The target is an Lrp/AsnC family transcriptional regulator from an Alphaproteobacteria bacterium, possibly a single domain of it. Its site combines a helical face (Y16, A19, D20, Y23, R24), a loop (E26 to V28) and strand residues (S29 to S33, L40).

Target sequence: MHCIFVQLRCHPGKTYEVADEIYRREIVSELYSTSGEYDLLMKIYLEDGVDIGKWINDNIANIPGISRSLTTLTFRAF

Starting nanobody: QVQLVESGGGLVQAGGSLRLSCAASGRGFSDLSMGWFRQAQGKEREFVATIFPFGGRAYYTNSVKGRFTISRDDATNTVYLQMNSLKPEDTAIYYCAADRAIFSRRYEDEEQYQYWGQGTQVTVSS

This is the structural model for those sequences.
């Protein structure tokens, strides 16, 4: 397994709806409300070999209420 | 920093009800996941229930489903545990817990929770 982070900016007034949908999909290990340029921070564990771009398109990008996203890949721990 | 204070414990007969309260002090209650754990004498502390913020869902350990209800009131910074149909095996110290994650799959793990109350005793007599 490896860990990725996805930050979401939500349309005004849509953050709760987006968070509830993320919760309903059971796709995150942890979810945080954040300040700054983004509204939500997702911590996600994926099985090795998963196509990350496809997985995000299939599981996250189609959630209504997202205006933009930033995916952070992680590498081996030092 | 979050401080948690439980209240509402006491002695009750089997089949009875109690409502526990946990008052949170500090900012950001509306962003906290809140939970209840319990520890019977001589046993490890175990998960009872959790409720996530932002209209989030509540989760329960199997032995309390249908009997206990967790709820939160963000206006008063308080989380509640309504305990109905109490059994002698529900006797324990009940702890309120809180964490900054607004959702975690490890919500049953006490290590996930950063903040803890001092506990309130619930005793259910037969």
């Amino acid at each position: 397994m490896h860990c990725i982070f996805v930050q979401l900016r939500c349309h005004p007034g849509k953050t709760y709806e987006v968070a509830d949908e993320i919760y309903r999909r059971e796709i995150v290990s942890e979810l945080y409300s954040t300040s700054g340029e983004y509204d939500l921070l997702m911590k996600i564990y994926l099985e090795d070999g998963v196509d990350i771009g496809k997985w995000i398109n299939d599981n996250i990008a189609n959630i209504p209420g997202i205006s933009r996203s930033l995916t952070t890949l992680t590498f081996r721990a030092f | 920093q979050v401080q948690l204070v439980e209240s509402g414990g006491g002695l009750v007969q089997a089949g009875g009800s109690l409502r526990l309260s946990c008052a949170a002090s500090g900012r950001g209650f509306s962003d906290l996941s809140m939970g209840w754990f319990r520890q019977a004498q001589g046993k490890e502390r175990e998960f009872v229930a959790t409720i996530f913020p932002f209209g989030g869902r509540a989760y329960y350990t199997n032995s309390v489903k249908g009997r206990f209800t967790i709820s939160r009131d963000d206006a008063t910074n308080t989380v509640y545990l309504q305990m109905n149909s109490l059994k002698p095996e529900d006797t324990a110290i009940y702890y309120c817990a809180a964490d900054r994650a607004i959702f975690s799959r490890r919500y049953e793990d006490e290590e996930q929770y950063q903040y803890w109350g001092q506990g309130t005793q619930v005793t259910v007599s037969s």

Numbering is sequential along each chain, and every substitution is in the binder. All structures and binding outcomes here are computed rather than measured. Each trial is compared with the baseline, the best design so far.

## Trial 1

Problem: In CDR3, R100 grazes target Y32, I102 rests against target L31, Y32 and S33, and F103 against target Y23 and V28. Imagine a version differing only by R100L/I102V/F103L. How would its affinity compare?

Solution: Predicted affinity is lower, so the baseline stays. No reliable pose emerges. Shrinking neighbouring hydrophobic residues may loosen the fit, but their effects are not separated.

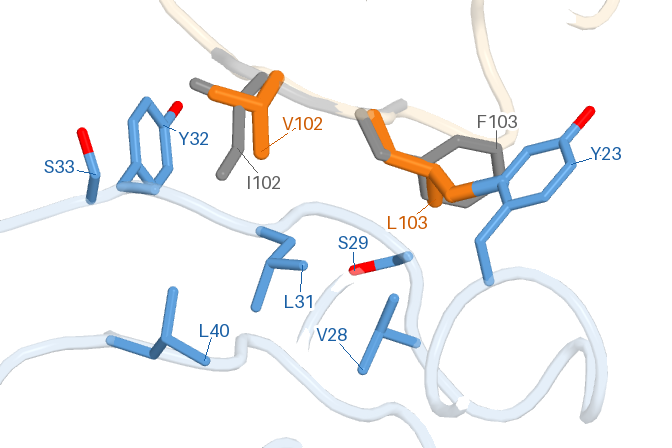
F103L and I102V near target Y23, V28, L31 and Y32, with old side chains gray, new ones orange and target residues blue. Here and below, any dashes link polar atoms that lie close in one sampled model; the text goes by what most predictions agree on, which may be fewer bonds.

## Trial 2

Problem: In CDR3, R105 lies against target S29, their backbones hydrogen-bonded, while Q112 brushes target E30. How does R105K/Q112K affect the favourability of binding?

Solution: It goes up in the prediction, and both substitutions are kept. K105 preserves the S29 contacts, while K112 meets E30 and hydrogen-bonds to target Y32. A positive charge near E30 plausibly helps, though neither change is tested alone.

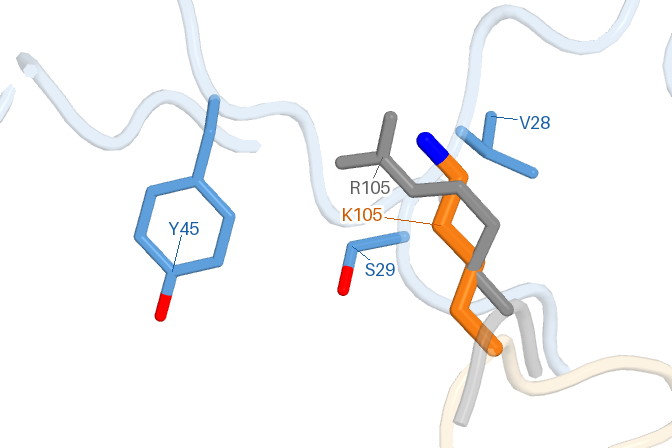
R105K beside target V28, S29 and Y45.

## Trial 3

Problem: R57 in CDR2 forms a salt bridge with target D20 and leans on Y23. In CDR3, A101 touches target Y32, I102 touches L31 and Y32, and K105 touches S29. Would R57G/A101S/I102A/K105M be preferred over the baseline?

Solution: No, the baseline is predicted to bind far better. The variant has no dependable pose. Removing both the salt bridge's charge and hydrophobic bulk is a likely cause.

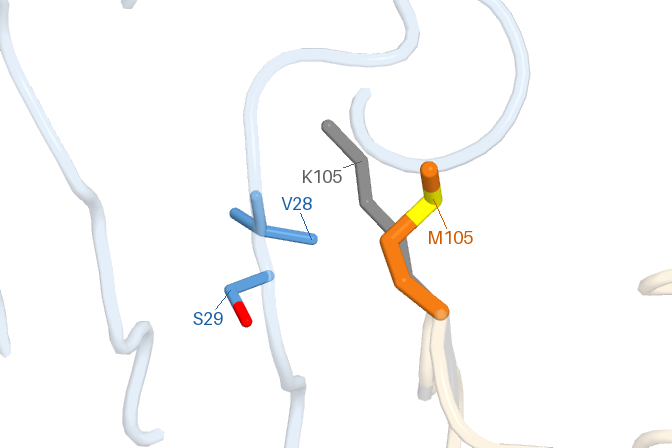
K105M near target V28 and S29, with the variant laid onto the earlier design's pose.

## Trial 4

Problem: S30 in CDR1 has no lasting target contact, F54 in CDR2 sits against target Y16, and R106 in CDR3 skims target E30. Does S30L/F54V/R106K strengthen binding?

Solution: Yes, modelled binding strengthens, making this the baseline. V54 settles against target A19 and D20, while L30 and K106 make no persistent contact. The smaller valine may suit the helix, although the other substitutions could contribute indirectly.

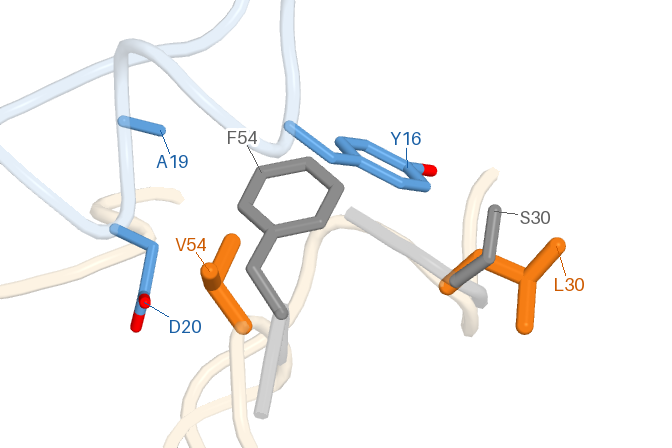
F54V and S30L, with target Y16, A19 and D20.

## Trial 5

Problem: I102 contacts target L31 and Y32, with a backbone hydrogen bond to L31. Imagine changing only I102Y. How would affinity compare?

Solution: Predicted affinity is lower, and isoleucine stays. Y102 keeps the backbone bond and touches target A19, L31, S33 and L40, but leaves Y32. Despite its longer reach, the flat, polar-tipped ring probably fits less well.

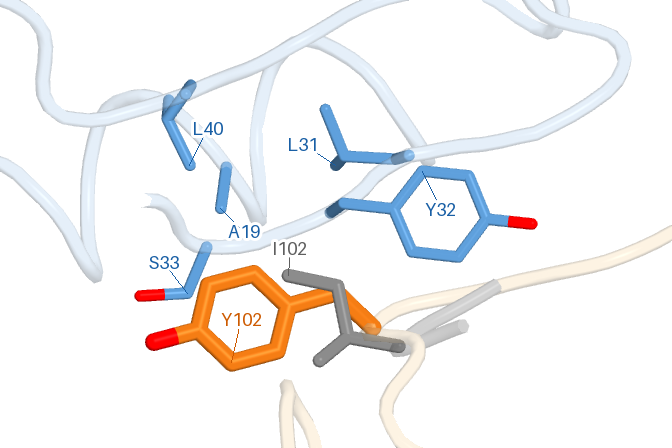
I102Y among target A19, L31, Y32, S33 and L40.

## Trial 6

Problem: R100 makes only glancing contact with target Y32. How does R100F affect the favourability of binding?

Solution: It is predicted to go down, so the baseline holds. F100 remains marginal to Y32, and binder K112 gains a salt bridge with target E30. These contacts do not explain the decline.

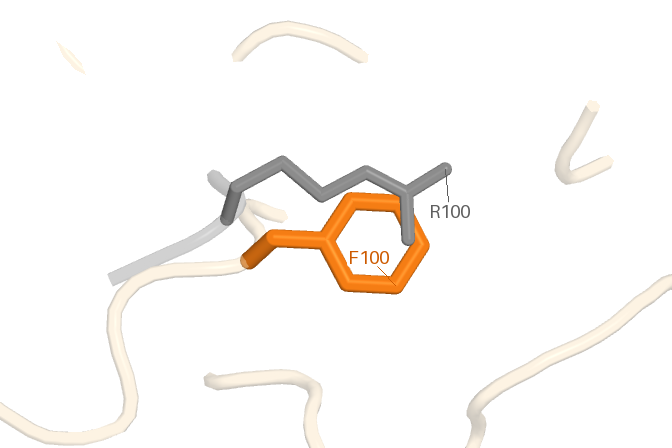
R100F, with no target residue close enough to be drawn.

## Trial 7

Problem: F103 nestles against target Y23 and V28, and its backbone bonds to target L31. Would F103L be preferred over the baseline?

Solution: No, the baseline is expected to bind far better. L103 keeps the backbone bond and touches Y23 and L31, but loses V28. Binder K112 gains a salt bridge to target E30 without rescuing the variant. The aromatic ring apparently spans this hydrophobic patch better than leucine.

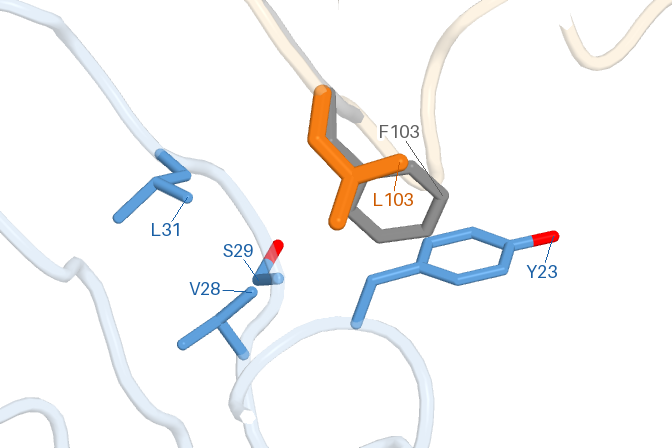
F103L beside target Y23, V28, S29 and L31.

## Trial 8

Problem: I102 still lies along target L31 and Y32. Does I102V, which removes just one carbon, strengthen binding?

Solution: No, predicted binding gets far weaker, and I102 is retained. The pose becomes uncertain. Together with the tyrosine result, this suggests a space closely matched to isoleucine's size and shape.

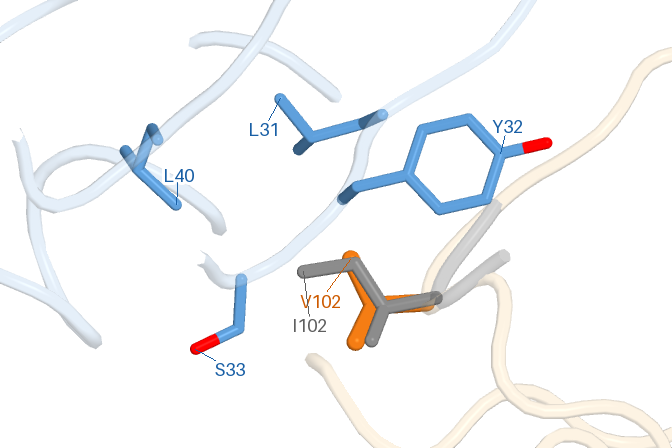
I102V near target L31, Y32, S33 and L40.

## Trial 9

Problem: R100 grazes target Y32, I102 contacts target L31 and Y32, and S104 in CDR3 lightly touches target S29 and E30. Imagine R100W/I102D/S104L. How would affinity compare?

Solution: Computed affinity is far lower, leaving the baseline unchanged. No trustworthy pose is found. Burying aspartate's charge against L31 would be costly, though the other substitutions may share responsibility.

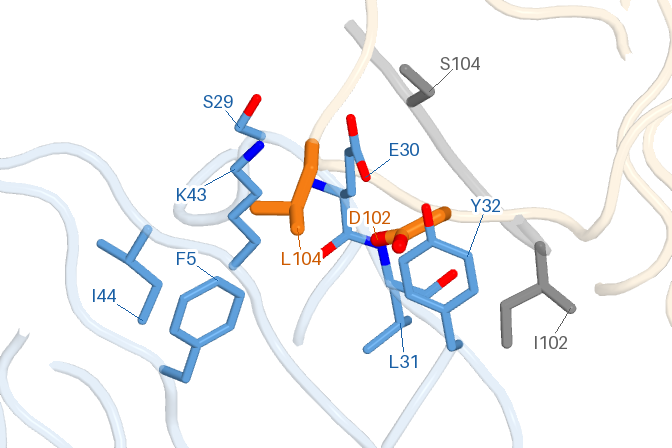
I102D and S104L near target S29 to Y32, with the variant laid onto the earlier design's pose.

## Trial 10

Problem: V54 touches target A19 and D20, A101 touches target Y32, and K106 has no stable contact. K112 meets target E30 and hydrogen-bonds to Y32. How does V54F/A101S/K106R/K112R affect the favourability of binding?

Solution: It drops sharply in the prediction, and nothing is kept. With no reliable pose, the cause is unclear. The starting design accommodates F54 and R106, which casts some suspicion on the other changes.

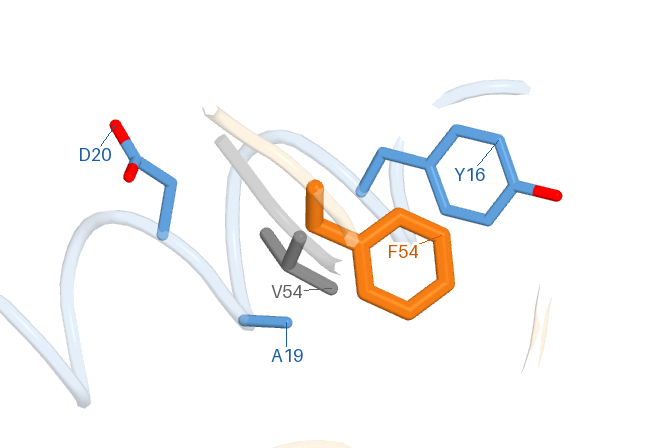
V54F beside target Y16, A19 and D20.

## Trial 11

Problem: Y59 in CDR2 rests on target Y23 and hydrogen-bonds to it. R100 skims target Y32, S104 skims target S29 and E30, and K105 holds S29. Would Y59R/R100G/S104Q/K105R be preferred over the baseline?

Solution: Yes, it is predicted to bind better and becomes the baseline. Q104 lies against E30 and hydrogen-bonds to it, while R105 adds hydrogen bonds to the backbone of target E26 and V28. R59 still bonds to Y23, which binder F52 now touches. G100 remains peripheral, and binder K112 loses its bond to Y32. The added polar contacts probably help, though no substitution is isolated.

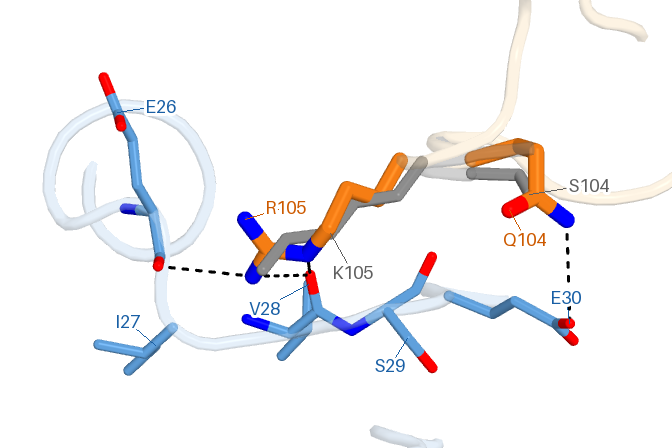
K105R and S104Q along target E26 to E30.

## Trial 12

Problem: V54 contacts target A19 and D20, Q104 bonds to target E30, and R105 to the backbone of target E26, V28 and S29. Does V54F/Q104S/R105K strengthen binding?

Solution: No, modelled binding weakens, so the baseline stands. F54 spreads across target Y16, A19, D20 and Y23, but S104 loses the E30 bond and K105 retains only S29. Those losses may outweigh the broader packing. Since R105K also appears in trial 2's gain, arginine's own contribution remains uncertain.

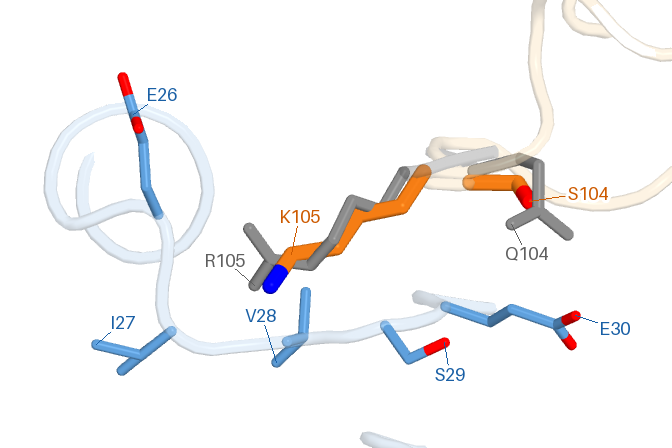
R105K and Q104S along target E26 to E30.

## Trial 13

Problem: P53 in CDR2 only just reaches target Y16. Imagine a version differing only by P53F. How would affinity compare?

Solution: Predicted affinity is higher, and F53 joins the baseline. Its ring settles against Y16. Binder V54 shifts from target D20 to Y23, and binder K112 forms a salt bridge with target E30. Aromatic packing is the likely benefit, perhaps aided by removing proline's backbone constraint.

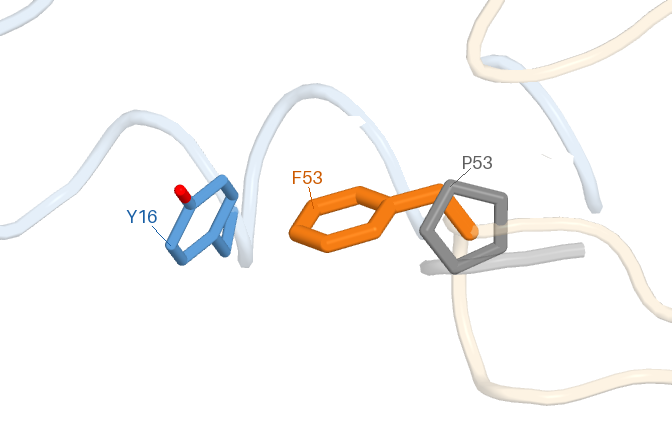
P53F beside target Y16.

## Trial 14

Problem: F53 touches target Y16. R57 pairs with target D20 and leans on Y23, close to the like-charged R24. A101 touches target Y32, and Q104 bonds to target E30. How does F53P/R57S/A101S/Q104S affect the favourability of binding?

Solution: It falls steeply in the prediction, so the baseline remains. No convincing pose forms. Giving up aromatic packing, a salt bridge and hydrogen bonding together probably outweighs any relief from repulsion by R24.

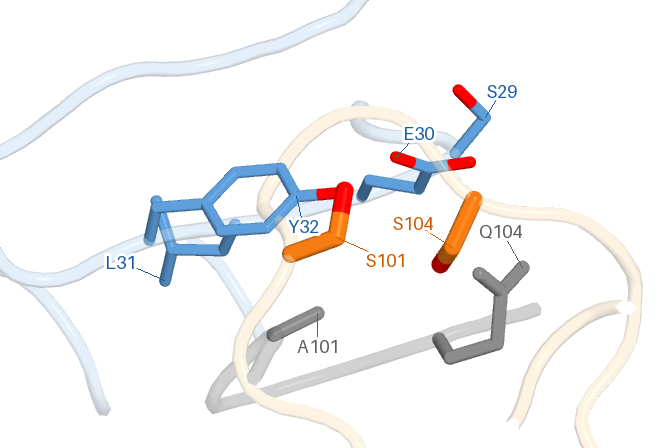
Q104S and A101S near target S29 to Y32, with the variant laid onto the earlier design's pose.

## Trial 15

Problem: D31 in the binder's CDR1 hydrogen-bonds to target Y16 and S33, and A101 sits against target Y32. Would D31M/A101P be preferred over the baseline?

Solution: No, the baseline is predicted to bind far better, and the variant's pose is unresolved. Methionine cannot reproduce aspartate's hydrogen bonds, and proline may distort CDR3. Either could be responsible.

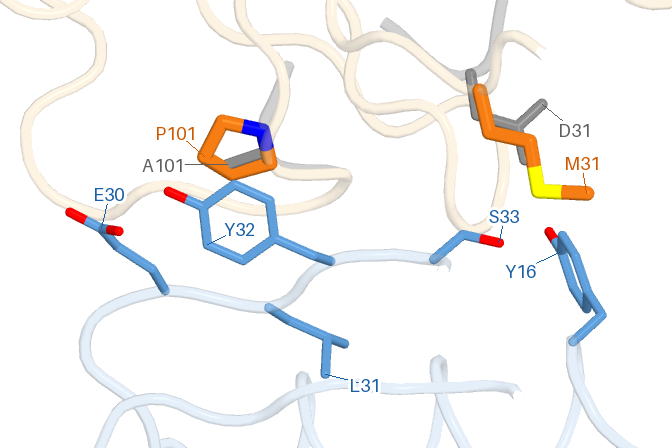
A101P and D31M near target Y16, Y32 and S33.

## Trial 16

Problem: F53 rests on target Y16, while I102 contacts target L31, Y32 and S33. Does F53Y/I102T strengthen binding?

Solution: No, computed binding gets far weaker, and both substitutions are dropped. Y53 still touches Y16, and T102 keeps its backbone bond to L31 but loses S33. Binder V54 regains target D20, while binder K112 loses its salt bridge to target E30. A smaller, polar residue at 102 is the likelier culprit given trial 8, but F53Y is untested alone.

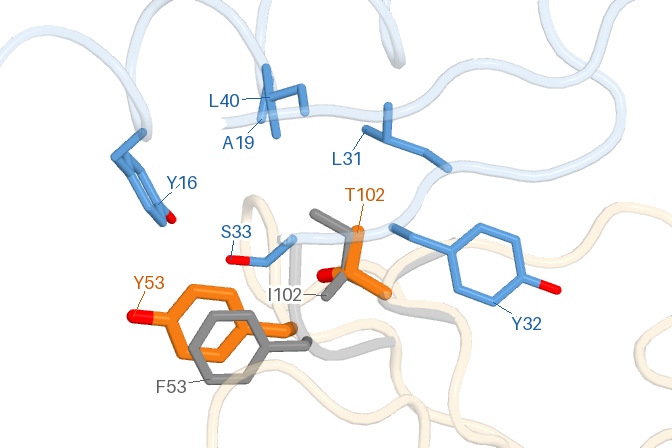
I102T and F53Y near target Y16, L31, Y32 and S33.

## The resulting design

The best design comes from trial 13 and carries S30L/P53F/F54V/Y59R/R100G/S104Q/R106K/Q112K. It is predicted to bind far better than the start, with a confidently modelled interface.

Final sequence: QVQLVESGGGLVQAGGSLRLSCAASGRGFLDLSMGWFRQAQGKEREFVATIFFVGGRARYTNSVKGRFTISRDDATNTVYLQMNSLKPEDTAIYYCAADGAIFQRKYEDEEKYQYWGQGTQVTVSS

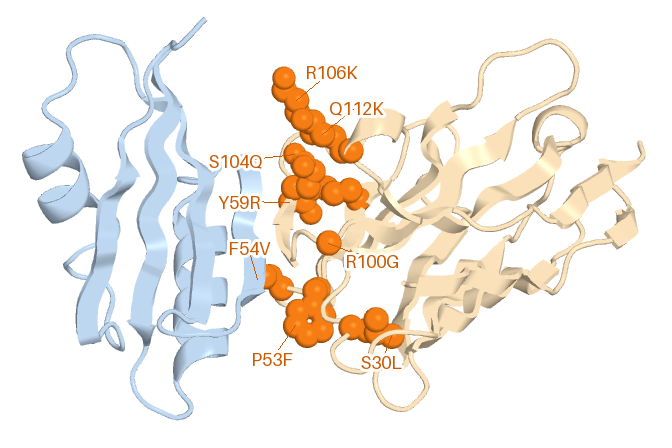
The whole final complex, with the target pale blue, the binder pale orange and side chains differing from the start as orange spheres.

## What this target wants

The predictions favor a CDR3 whose backbone hydrogen-bonds to target L31 and S29. Isoleucine at 102 and phenylalanine at 103 supply closely fitted hydrophobic packing, and single substitutions support both. Around them, the favored design places small A101 against target Y32, polar Q104 and positive K112 at target E30, and R105 at the backbone of target V28 and S29.

On the helical face, the clearest preference is phenylalanine over proline at 53, against target Y16. Binder F52, V54 and R59 gather around target Y23, R57 pairs with target D20, and binder D31 accepts hydrogen bonds from target Y16 and S33. Evidence for these supporting residues comes only from modelled contacts and combined substitutions.

The predictions argue against shrinking, enlarging or adding polarity to I102, replacing F103 with leucine, or putting phenylalanine at 100. More tentatively, they discourage changing A101 or removing the charges at 31 and 57.